User: The target is a response regulatory domain-containing protein from Xanthomonadaceae.

Target sequence: MKPIRILLIEDNSTDAELIGFELEDAGIHCELVRVELRQELETALERHDWTLAICDSRLPGLGGEDAFALIRQTLPQLPVLFCTGGETDPESPLATTISQAHGHISKDCLSELVPAILKLRLF

Starting nanobody, numbered sequentially along the chain: QVQLVESGGGLVQAEGSLRLSCLVSGDVPSNFVAGWYRQAPGKQREFVARISRSGTPKYADSVRGRFTISKDNSKKTLYLQMGSLQPEDTAVYYCRLYARRSYWGQGTQVTVSS

This is the structural model for those sequences.
């Protein structure tokens, strides 16, 4: 069985805990590694054993578009799910970026997180 | 505004039982995620238990098998049933609501005499 390592790009510690609770409750045994800042993300992307990235669109000093671009530039095979709060303008560049990712979950509907992960058939 | 009010603390003999309650008020989803922490004198606040959105509990190792966390979504109330209490369980117990930010109650004292 391959170890499951999930990269979580999320600056809000409570949101990160809630995401972790969803994974634990579903029996997904994984290493969940949180980064909050661009430099931490750049360092994390030096690893090549990530199974999945879960990305917030609202980080201090690092927009979701920029985070996605870094991931795609560095690890183009790494699947990315956006997990976001609030509204996204459907005509914005962010909406376009989210449509290019492997999925999108609202933080208001975290019950959808695990189904979205399982749909990707990564493990 | 969100407020958390703990109740049910007190003095109890070793091996005794207490039930703590935490009433959650304010603009809070009915399927809230919440937990209990405790702080003994001179120690850092430590995790005791939490209950997930779907009602799945998790416990610190030191309390597993003795404590039971539960919630009533319709009453917005979190509970902690504490059994087989030991002097080491003496602490101020705080409820925590997991929302975009954390909310904490004022705490309720539990004292377990030997």
């Amino acid at each position: 069985m391959k170890p499951i390592r999930i990269l979580l790009i999320e600056d809000n510690s409570t949101d990160a805990e809630l995401i972790g609770f969803e994974l634990e409750d579903a029996g997904i045994h994984c290493e969940l590694v949180r980064v909050e800042l661009r430099q931490e993300l750049e360092t994390a992307l030096e690893r090549h054993d990530w199974t999945l990235a879960i990305c917030d669109s609202r980080l201090p000093g690092l927009g979701g578009e920029d985070a996605f671009a870094l991931i795609r530039q560095t690890l183009p095979q790494l699947p990315v799910l956006f997990c976001t709060g609030g509204e996204t303008d459907p005509e914005s560049p962010l909406a376009t970026t989210i449509s290019q990712a492997h999925g999108h979950i609202s933080k208001d509907c975290l019950s959808e997180l695990v189904p979205a992960i399982l749909k990707l058939r990564l493990f | 505004q969100v407020q958390l009010v703990e109740s049910g603390g007190g003095l109890v003999q070793a091996e005794g039982s207490l039930r703590l309650s935490c009433l959650v008020s304010g603009d809070v989803p009915s399927n809230f995620v919440a937990g209990w922490y405790r702080q003994a004198p001179g120690k850092q606040r430590e995790f005791v238990a939490r209950i997930s959105r779907s009602g799945t509990p998790k416990y610190a190792d030191s309390v597993r098998g003795r404590f039971t966390i539960s919630k009533d979504n319709s009453k917005k109330t979190l509970y902690l049933q504490m059994g087989s209490l030991q002097p080491e369980d003496t602490a101020v117990y705080y409820c925590r609501l997991y929302a975009r930010r954390s909310y904490w109650g004022q705490g309720t004292q539990v004292t377990v005499s030997s």

Model: All structures and outcomes here are computed predictions, not laboratory measurements.

User: In which direction does mutating the binder's alanine 99 to tyrosine push predicted binding?

Model: Upward, so this becomes the parent sequence. Either side chain only grazes the target's Thr14, so the benefit may come from adjusting the CDR3 loop. The binder's Ser102 gains a backbone hydrogen bond to Thr14, while its Arg100 loses both a salt bridge to Asp15 and an unfavorable closeness to the positive Lys107.

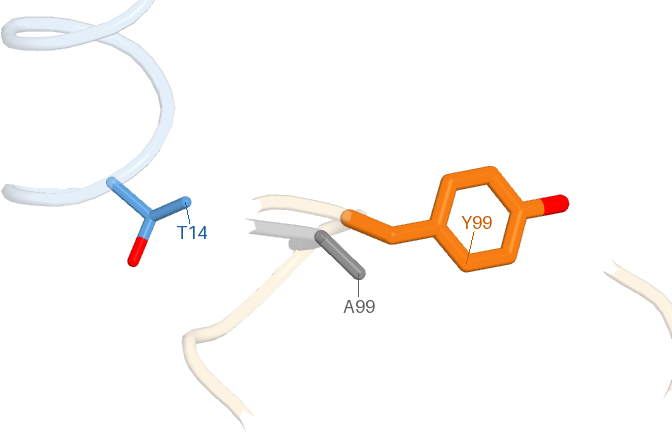
Alanine 99 to tyrosine near Thr14, with the old side chain gray, the new one orange and target residues blue. Each close-up shows one of several predicted models, with close polar atoms joined by dashes; the discussion ignores those that don't recur across predictions.

User: Indicate whether arginine 53 to lysine raises, lowers or preserves predicted binding.

Model: It lowers it sharply. In CDR2, Arg53 forms a salt bridge with the target's Glu22 and rests against Ser111. The shorter lysine merely brushes Glu22 and Asp25, and the binder's Thr56 stops packing on Asp25. Positive charge alone seems insufficient.

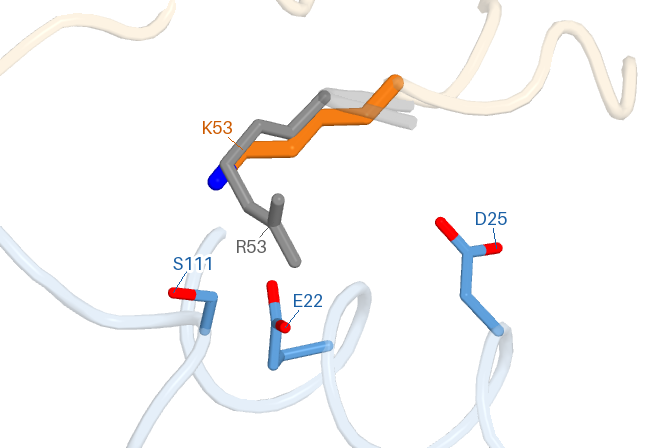
Arginine 53 to lysine, with the target's Glu22, Asp25 and Ser111.

User: Do threonine 56 to aspartate and arginine 101 to alanine render the binder less effective?

Model: Yes, much less in the prediction. Thr56 packs against the target's Asp25, whereas aspartate finds no stable contact, perhaps through charge repulsion. The binder's Ser52 and Arg53 also lose their grip. Position 101 only skims Thr14 either way, but the two mutations cannot be judged separately.

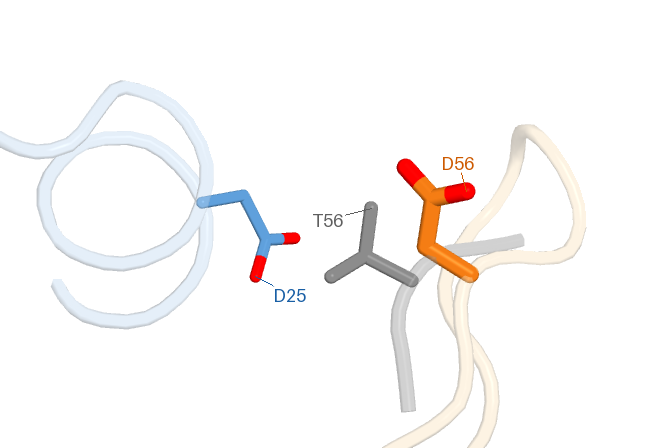
Threonine 56 to aspartate, with the target's Asp25.

User: What happens if we go with serine 52 to glutamate and arginine 53 to lysine?

Model: Predicted binding gets far weaker, with no reliable placement on the target. Ser52 hydrogen-bonds to the target's Asp25 in the parent sequence, so glutamate would bring like charges together. However, Lys53 is already damaging alone, leaving glutamate's share unknown.

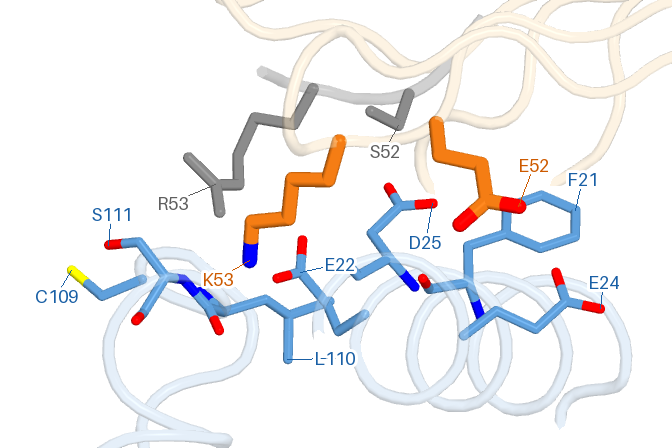
Serine 52 to glutamate and arginine 53 to lysine, overlaid on the earlier pose near target residues including Glu22, Asp25 and Ser111.

User: Which way do serine 52 to threonine and threonine 56 to isoleucine push binding?

Model: Upward in the prediction, and both join the parent sequence. Thr52 keeps the hydrogen bond to the target's Asp25 and adds packing against Phe21 and Asp25, plausibly through its extra methyl group. Ile56 still leans on Asp25. The pair wins despite the binder's Arg50 losing a salt bridge to Asp25, though neither mutation can take sole credit.

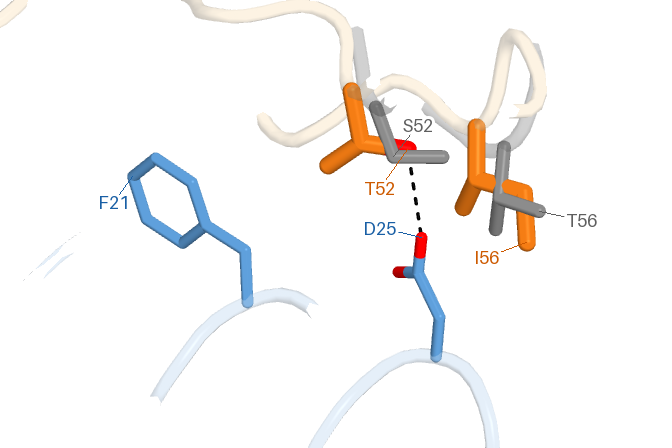
Serine 52 to threonine and threonine 56 to isoleucine, with the target's Phe21 and Asp25.

User: In this new parent sequence, does arginine 53 to lysine raise, lower or preserve binding?

Model: It greatly lowers predicted binding. This time lysine keeps the salt bridge to the target's Glu22 and makes a backbone hydrogen bond to Asp25, but again misses Ser111. The binder's Thr52 and Ile56 stop packing on Asp25, and its Tyr98 leaves Thr14. Arginine's longer reach and flat tip may help seat the loop.

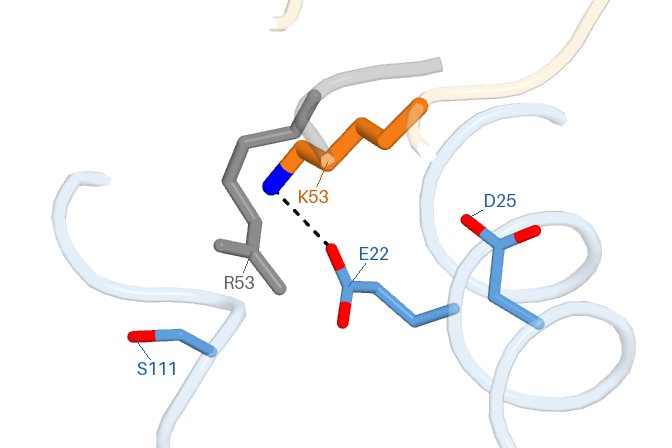
Arginine 53 to lysine, shown with the target's Glu22, Asp25 and Ser111.

User: Does tyrosine 98 to threonine make the binder less effective?

Model: Yes, it is predicted to be far less effective. Tyr98 in CDR3 lies across the target's helical residues Thr14, Glu17, Leu18 and Phe21. With threonine, no convincing complex emerges, probably because such a small side chain cannot cover that patch.

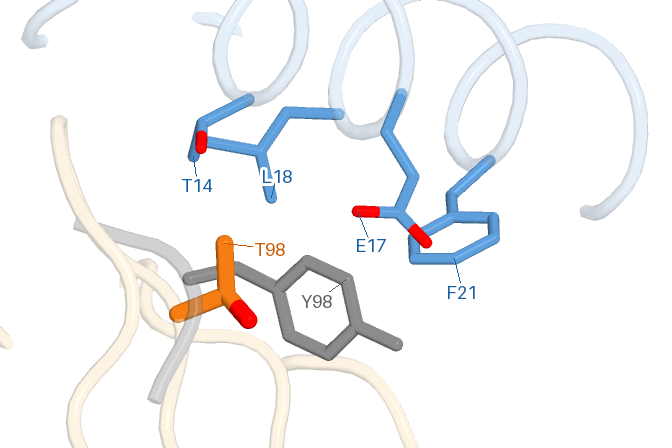
Tyrosine 98 to threonine, with the target's Thr14, Glu17, Leu18 and Phe21.

User: What happens with tyrosine 98 to tryptophan?

Model: Predicted binding improves, and Trp98 enters the parent sequence. It packs against the same target residues and adds a hydrogen bond to Glu17. Its broad ring system and NH donor appear to suit a patch that is partly hydrophobic and partly acidic.

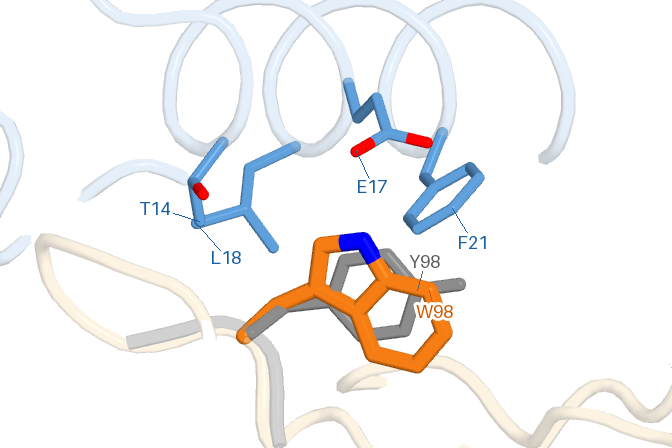
Tyrosine 98 to tryptophan, with the target's Thr14, Glu17, Leu18 and Phe21.

User: In which direction does threonine 52 to proline push binding?

Model: Steeply downward in the prediction, leaving the pose uncertain. Thr52 packs on the target's Phe21 and Asp25 and hydrogen-bonds to the latter. Proline has no hydroxyl to offer, and its rigid backbone may distort CDR2.

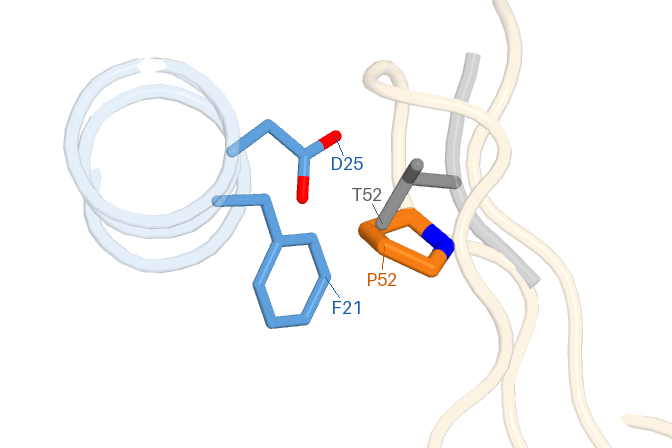
Threonine 52 to proline, overlaid on the earlier pose with the target's Phe21 and Asp25.

User: Does lysine 58 to valine raise, lower or preserve binding?

Model: It lowers predicted binding severely, with no dependable pose. Lys58 in CDR2 hardly reaches the target's Glu24 in the parent sequence, so direct contacts don't explain this. Its charge may still matter beside this acidic surface.

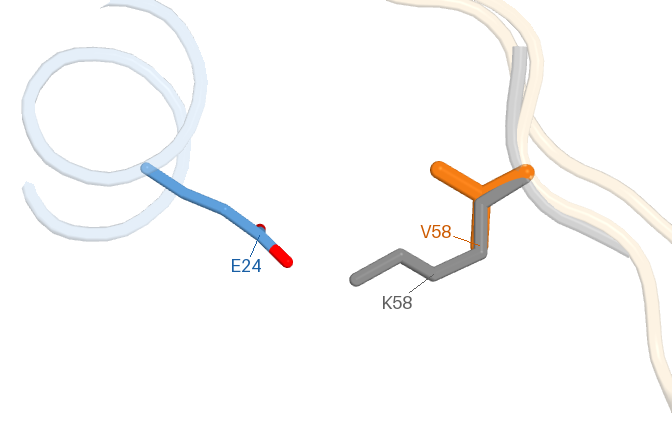
Lysine 58 to valine, overlaid on the earlier pose with the target's Glu24.

User: Do arginine 53 to proline and serine 102 to glycine leave the binder less effective?

Model: Yes, far less by the prediction. Pro53 gives up the target's Glu22 and Ser111, and Gly102 loses serine's hydrogen bonds to Thr14. The binder's Ser54 also lets go of Asp25, and its Arg100 of Asp108. New contacts, including a salt bridge from the binder's Arg50 to Asp25, do not compensate. With both loops altered, the blame cannot be divided.

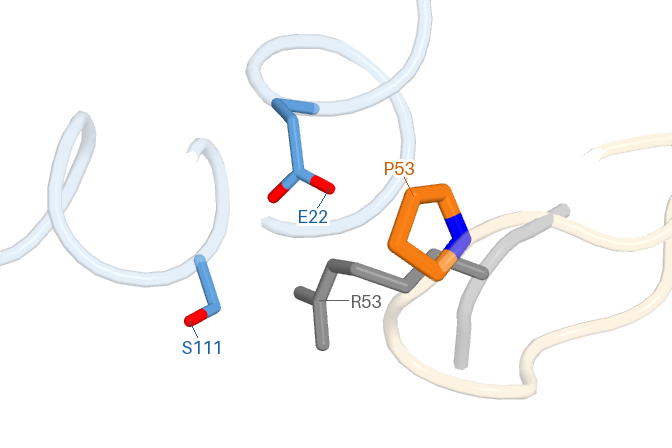
Arginine 53 to proline, with the target's Glu22 and Ser111.

User: What happens if we take serine 54 to glycine and arginine 101 to lysine?

Model: Predicted binding gets weaker. Gly54 replaces serine's hydrogen bond to the target's Asp25 with a backbone one, and Lys101 remains marginal at Thr14. The binder's Ile56 gains contact with Glu24, but its Thr52 stops packing on Asp25 and its Ser102 loses the backbone bond to Thr14. Either mutation could be responsible.

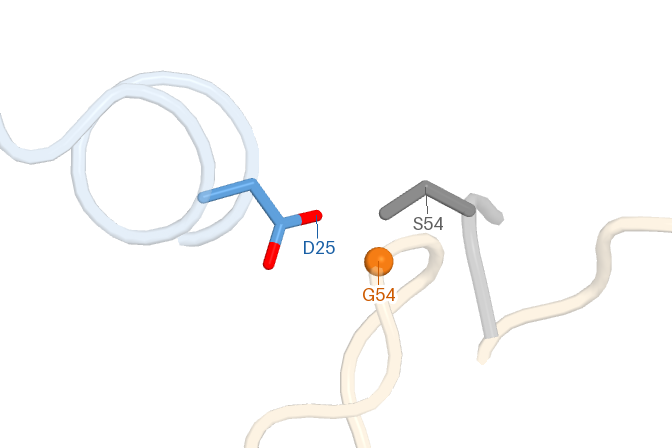
Serine 54 to glycine, with the target's Asp25.

User: Which way do arginine 50 to leucine and tyrosine 99 to threonine move binding?

Model: Far downward in the prediction. Arg50 in CDR2 both packs on the target's Phe21 and forms a salt bridge with Glu24, and leucine keeps only the packing. Thr99 just grazes Thr14 and Leu18, while the binder's Thr52 and Arg53 lose their packing. The missing charge is a plausible cause, but this trial does not isolate it.

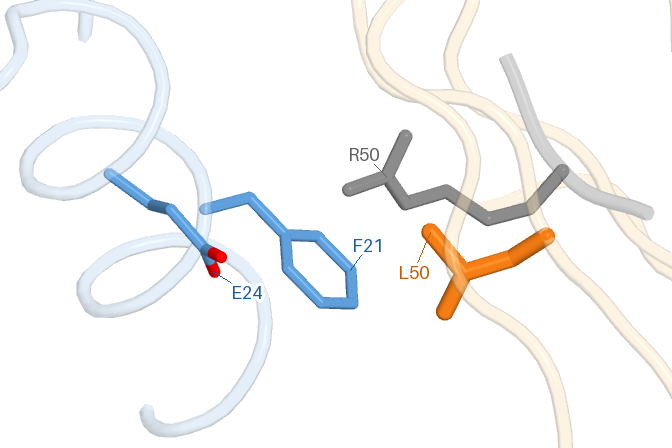
Arginine 50 to leucine, with the target's Phe21 and Glu24.

User: Do arginine 50 to tyrosine and arginine 101 to lysine raise, lower or preserve binding?

Model: They lower predicted binding drastically, and no trustworthy pose remains. Tyrosine might pack on the target's Phe21, but it cannot form a salt bridge with Glu24. That echoes leucine at this position, although Lys101 may contribute too.

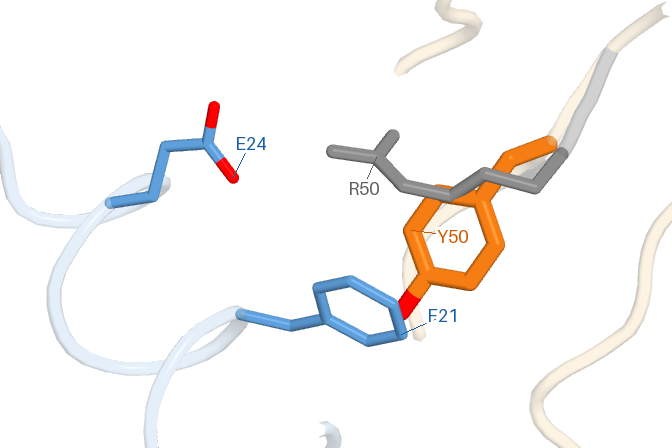
Arginine 50 to tyrosine, overlaid on the earlier pose with the target's Phe21 and Glu24.

User: Does tryptophan 98 to histidine render the binder less effective?

Model: Yes, much less in the prediction, which finds no clear binding arrangement. Histidine can donate a hydrogen bond, as tryptophan does to the target's Glu17, but is smaller and more polar. Together with threonine's result, this suggests that the patch from Thr14 to Phe21 needs a large aromatic surface.

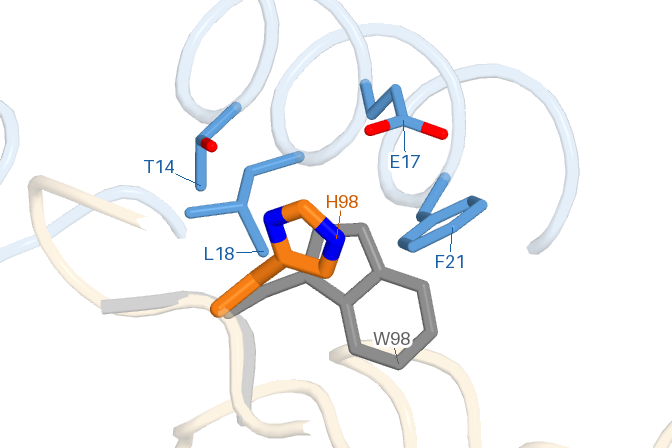
Tryptophan 98 to histidine, overlaid on the earlier pose with the target's Thr14, Glu17, Leu18 and Phe21.

User: What happens with arginine 100 to aspartate?

Model: Predicted binding gets much weaker, and the pose becomes unreliable. Arg100 in CDR3 makes a backbone hydrogen bond to the target's Asn12 and a salt bridge to Asp108, both in loops. Reversing its charge probably turns attraction into repulsion.

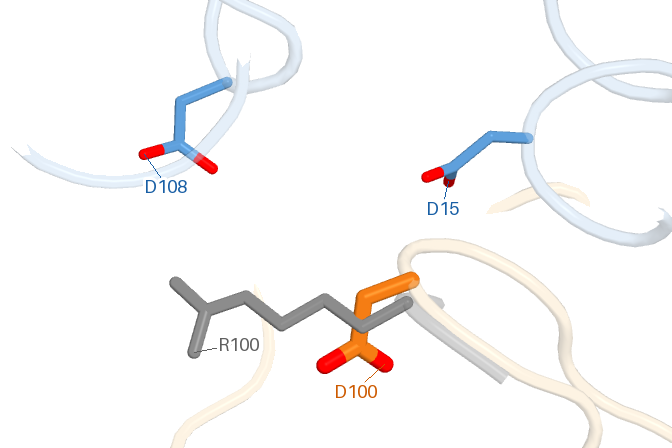
Arginine 100 to aspartate, overlaid on the earlier pose with the target's Asp15 and Asp108.

User: In which direction does arginine 101 to glycine push binding?

Model: Strongly downward in the prediction. Both residues make only glancing contact with the target's Thr14, but the binder's neighboring Arg100 and Ser102 lose their backbone hydrogen bonds to Asn12 and Thr14, respectively. Arg101 may therefore help hold CDR3 in shape.

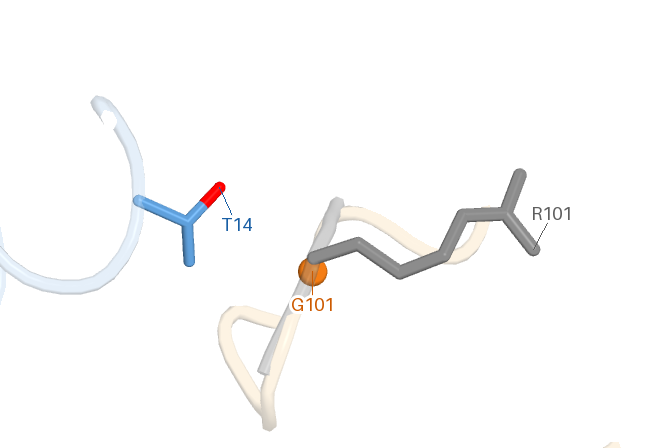
Arginine 101 to glycine, with the target's Thr14.

User: Do threonine 52 to leucine and serine 54 to alanine raise, lower or preserve binding?

Model: They lower predicted binding substantially. Leu52 packs more widely, against the target's Phe21, Glu24 and Asp25, but both mutations remove hydrogen bonds to Asp25. The binder's Ser102 also loses its backbone bond to Thr14. Extra hydrophobic contact seems a poor trade for these hydroxyls, though their separate worth is unresolved.

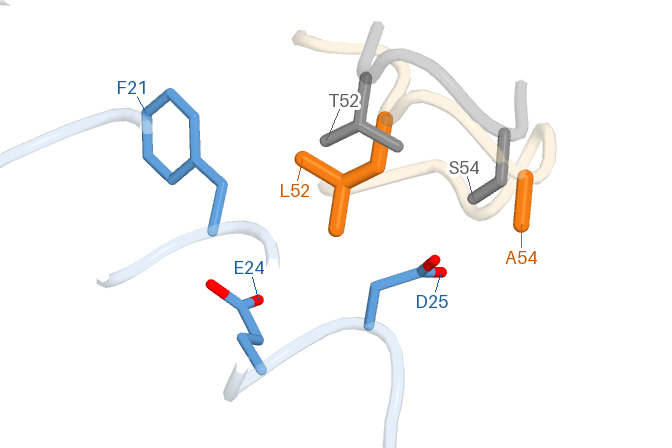
Threonine 52 to leucine and serine 54 to alanine, with the target's Phe21, Glu24 and Asp25.

User: Which design comes out best, and what does this target want?

Model: The best carries serine 52 to threonine, threonine 56 to isoleucine, tyrosine 98 to tryptophan and alanine 99 to tyrosine. It is predicted to bind far better than the starting nanobody, with a confidently modelled interface.

Final sequence: QVQLVESGGGLVQAEGSLRLSCLVSGDVPSNFVAGWYRQAPGKQREFVARITRSGIPKYADSVRGRFTISKDNSKKTLYLQMGSLQPEDTAVYYCRLWYRRSYWGQGTQVTVSS

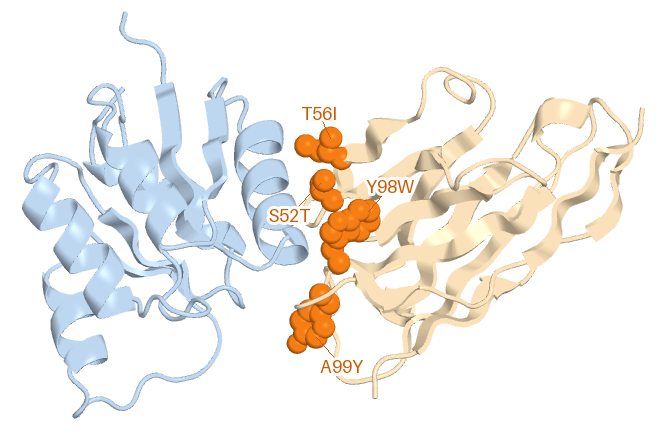
The final complex, with the target pale blue, the binder pale orange and side chains that differ from the start as orange spheres.

The predictions favor a large aromatic at binder position 98, with tryptophan the best tried, covering the target's Thr14, Glu17, Leu18 and Phe21. The binder's Val33 also packs on Leu18 and Phe21. Around that patch, they favor arginines facing acids: binder positions 50, 53, 96 and 100 pair with the target's Glu24, Glu22, Glu17 and Asp108, respectively. Val33 and Arg96 are untested by mutation.

Small hydroxyl side chains appear to suit the polar contacts, with the binder's Thr52 and Ser54 bonding to Asp25, its Ile56 packing alongside, and its Ser102 bonding to Thr14. Tyr99, Lys58 and Arg101 are worth keeping in the binder despite their faint direct contact.

The predictions disfavor lysine at 53, smaller residues at 98, proline at 52 and a negative charge at 100. Less certainly, since the evidence comes from paired mutations, they argue against adding acids near the target's Asp25 or trading the binder's salt bridges and hydrogen bonds for hydrophobic packing.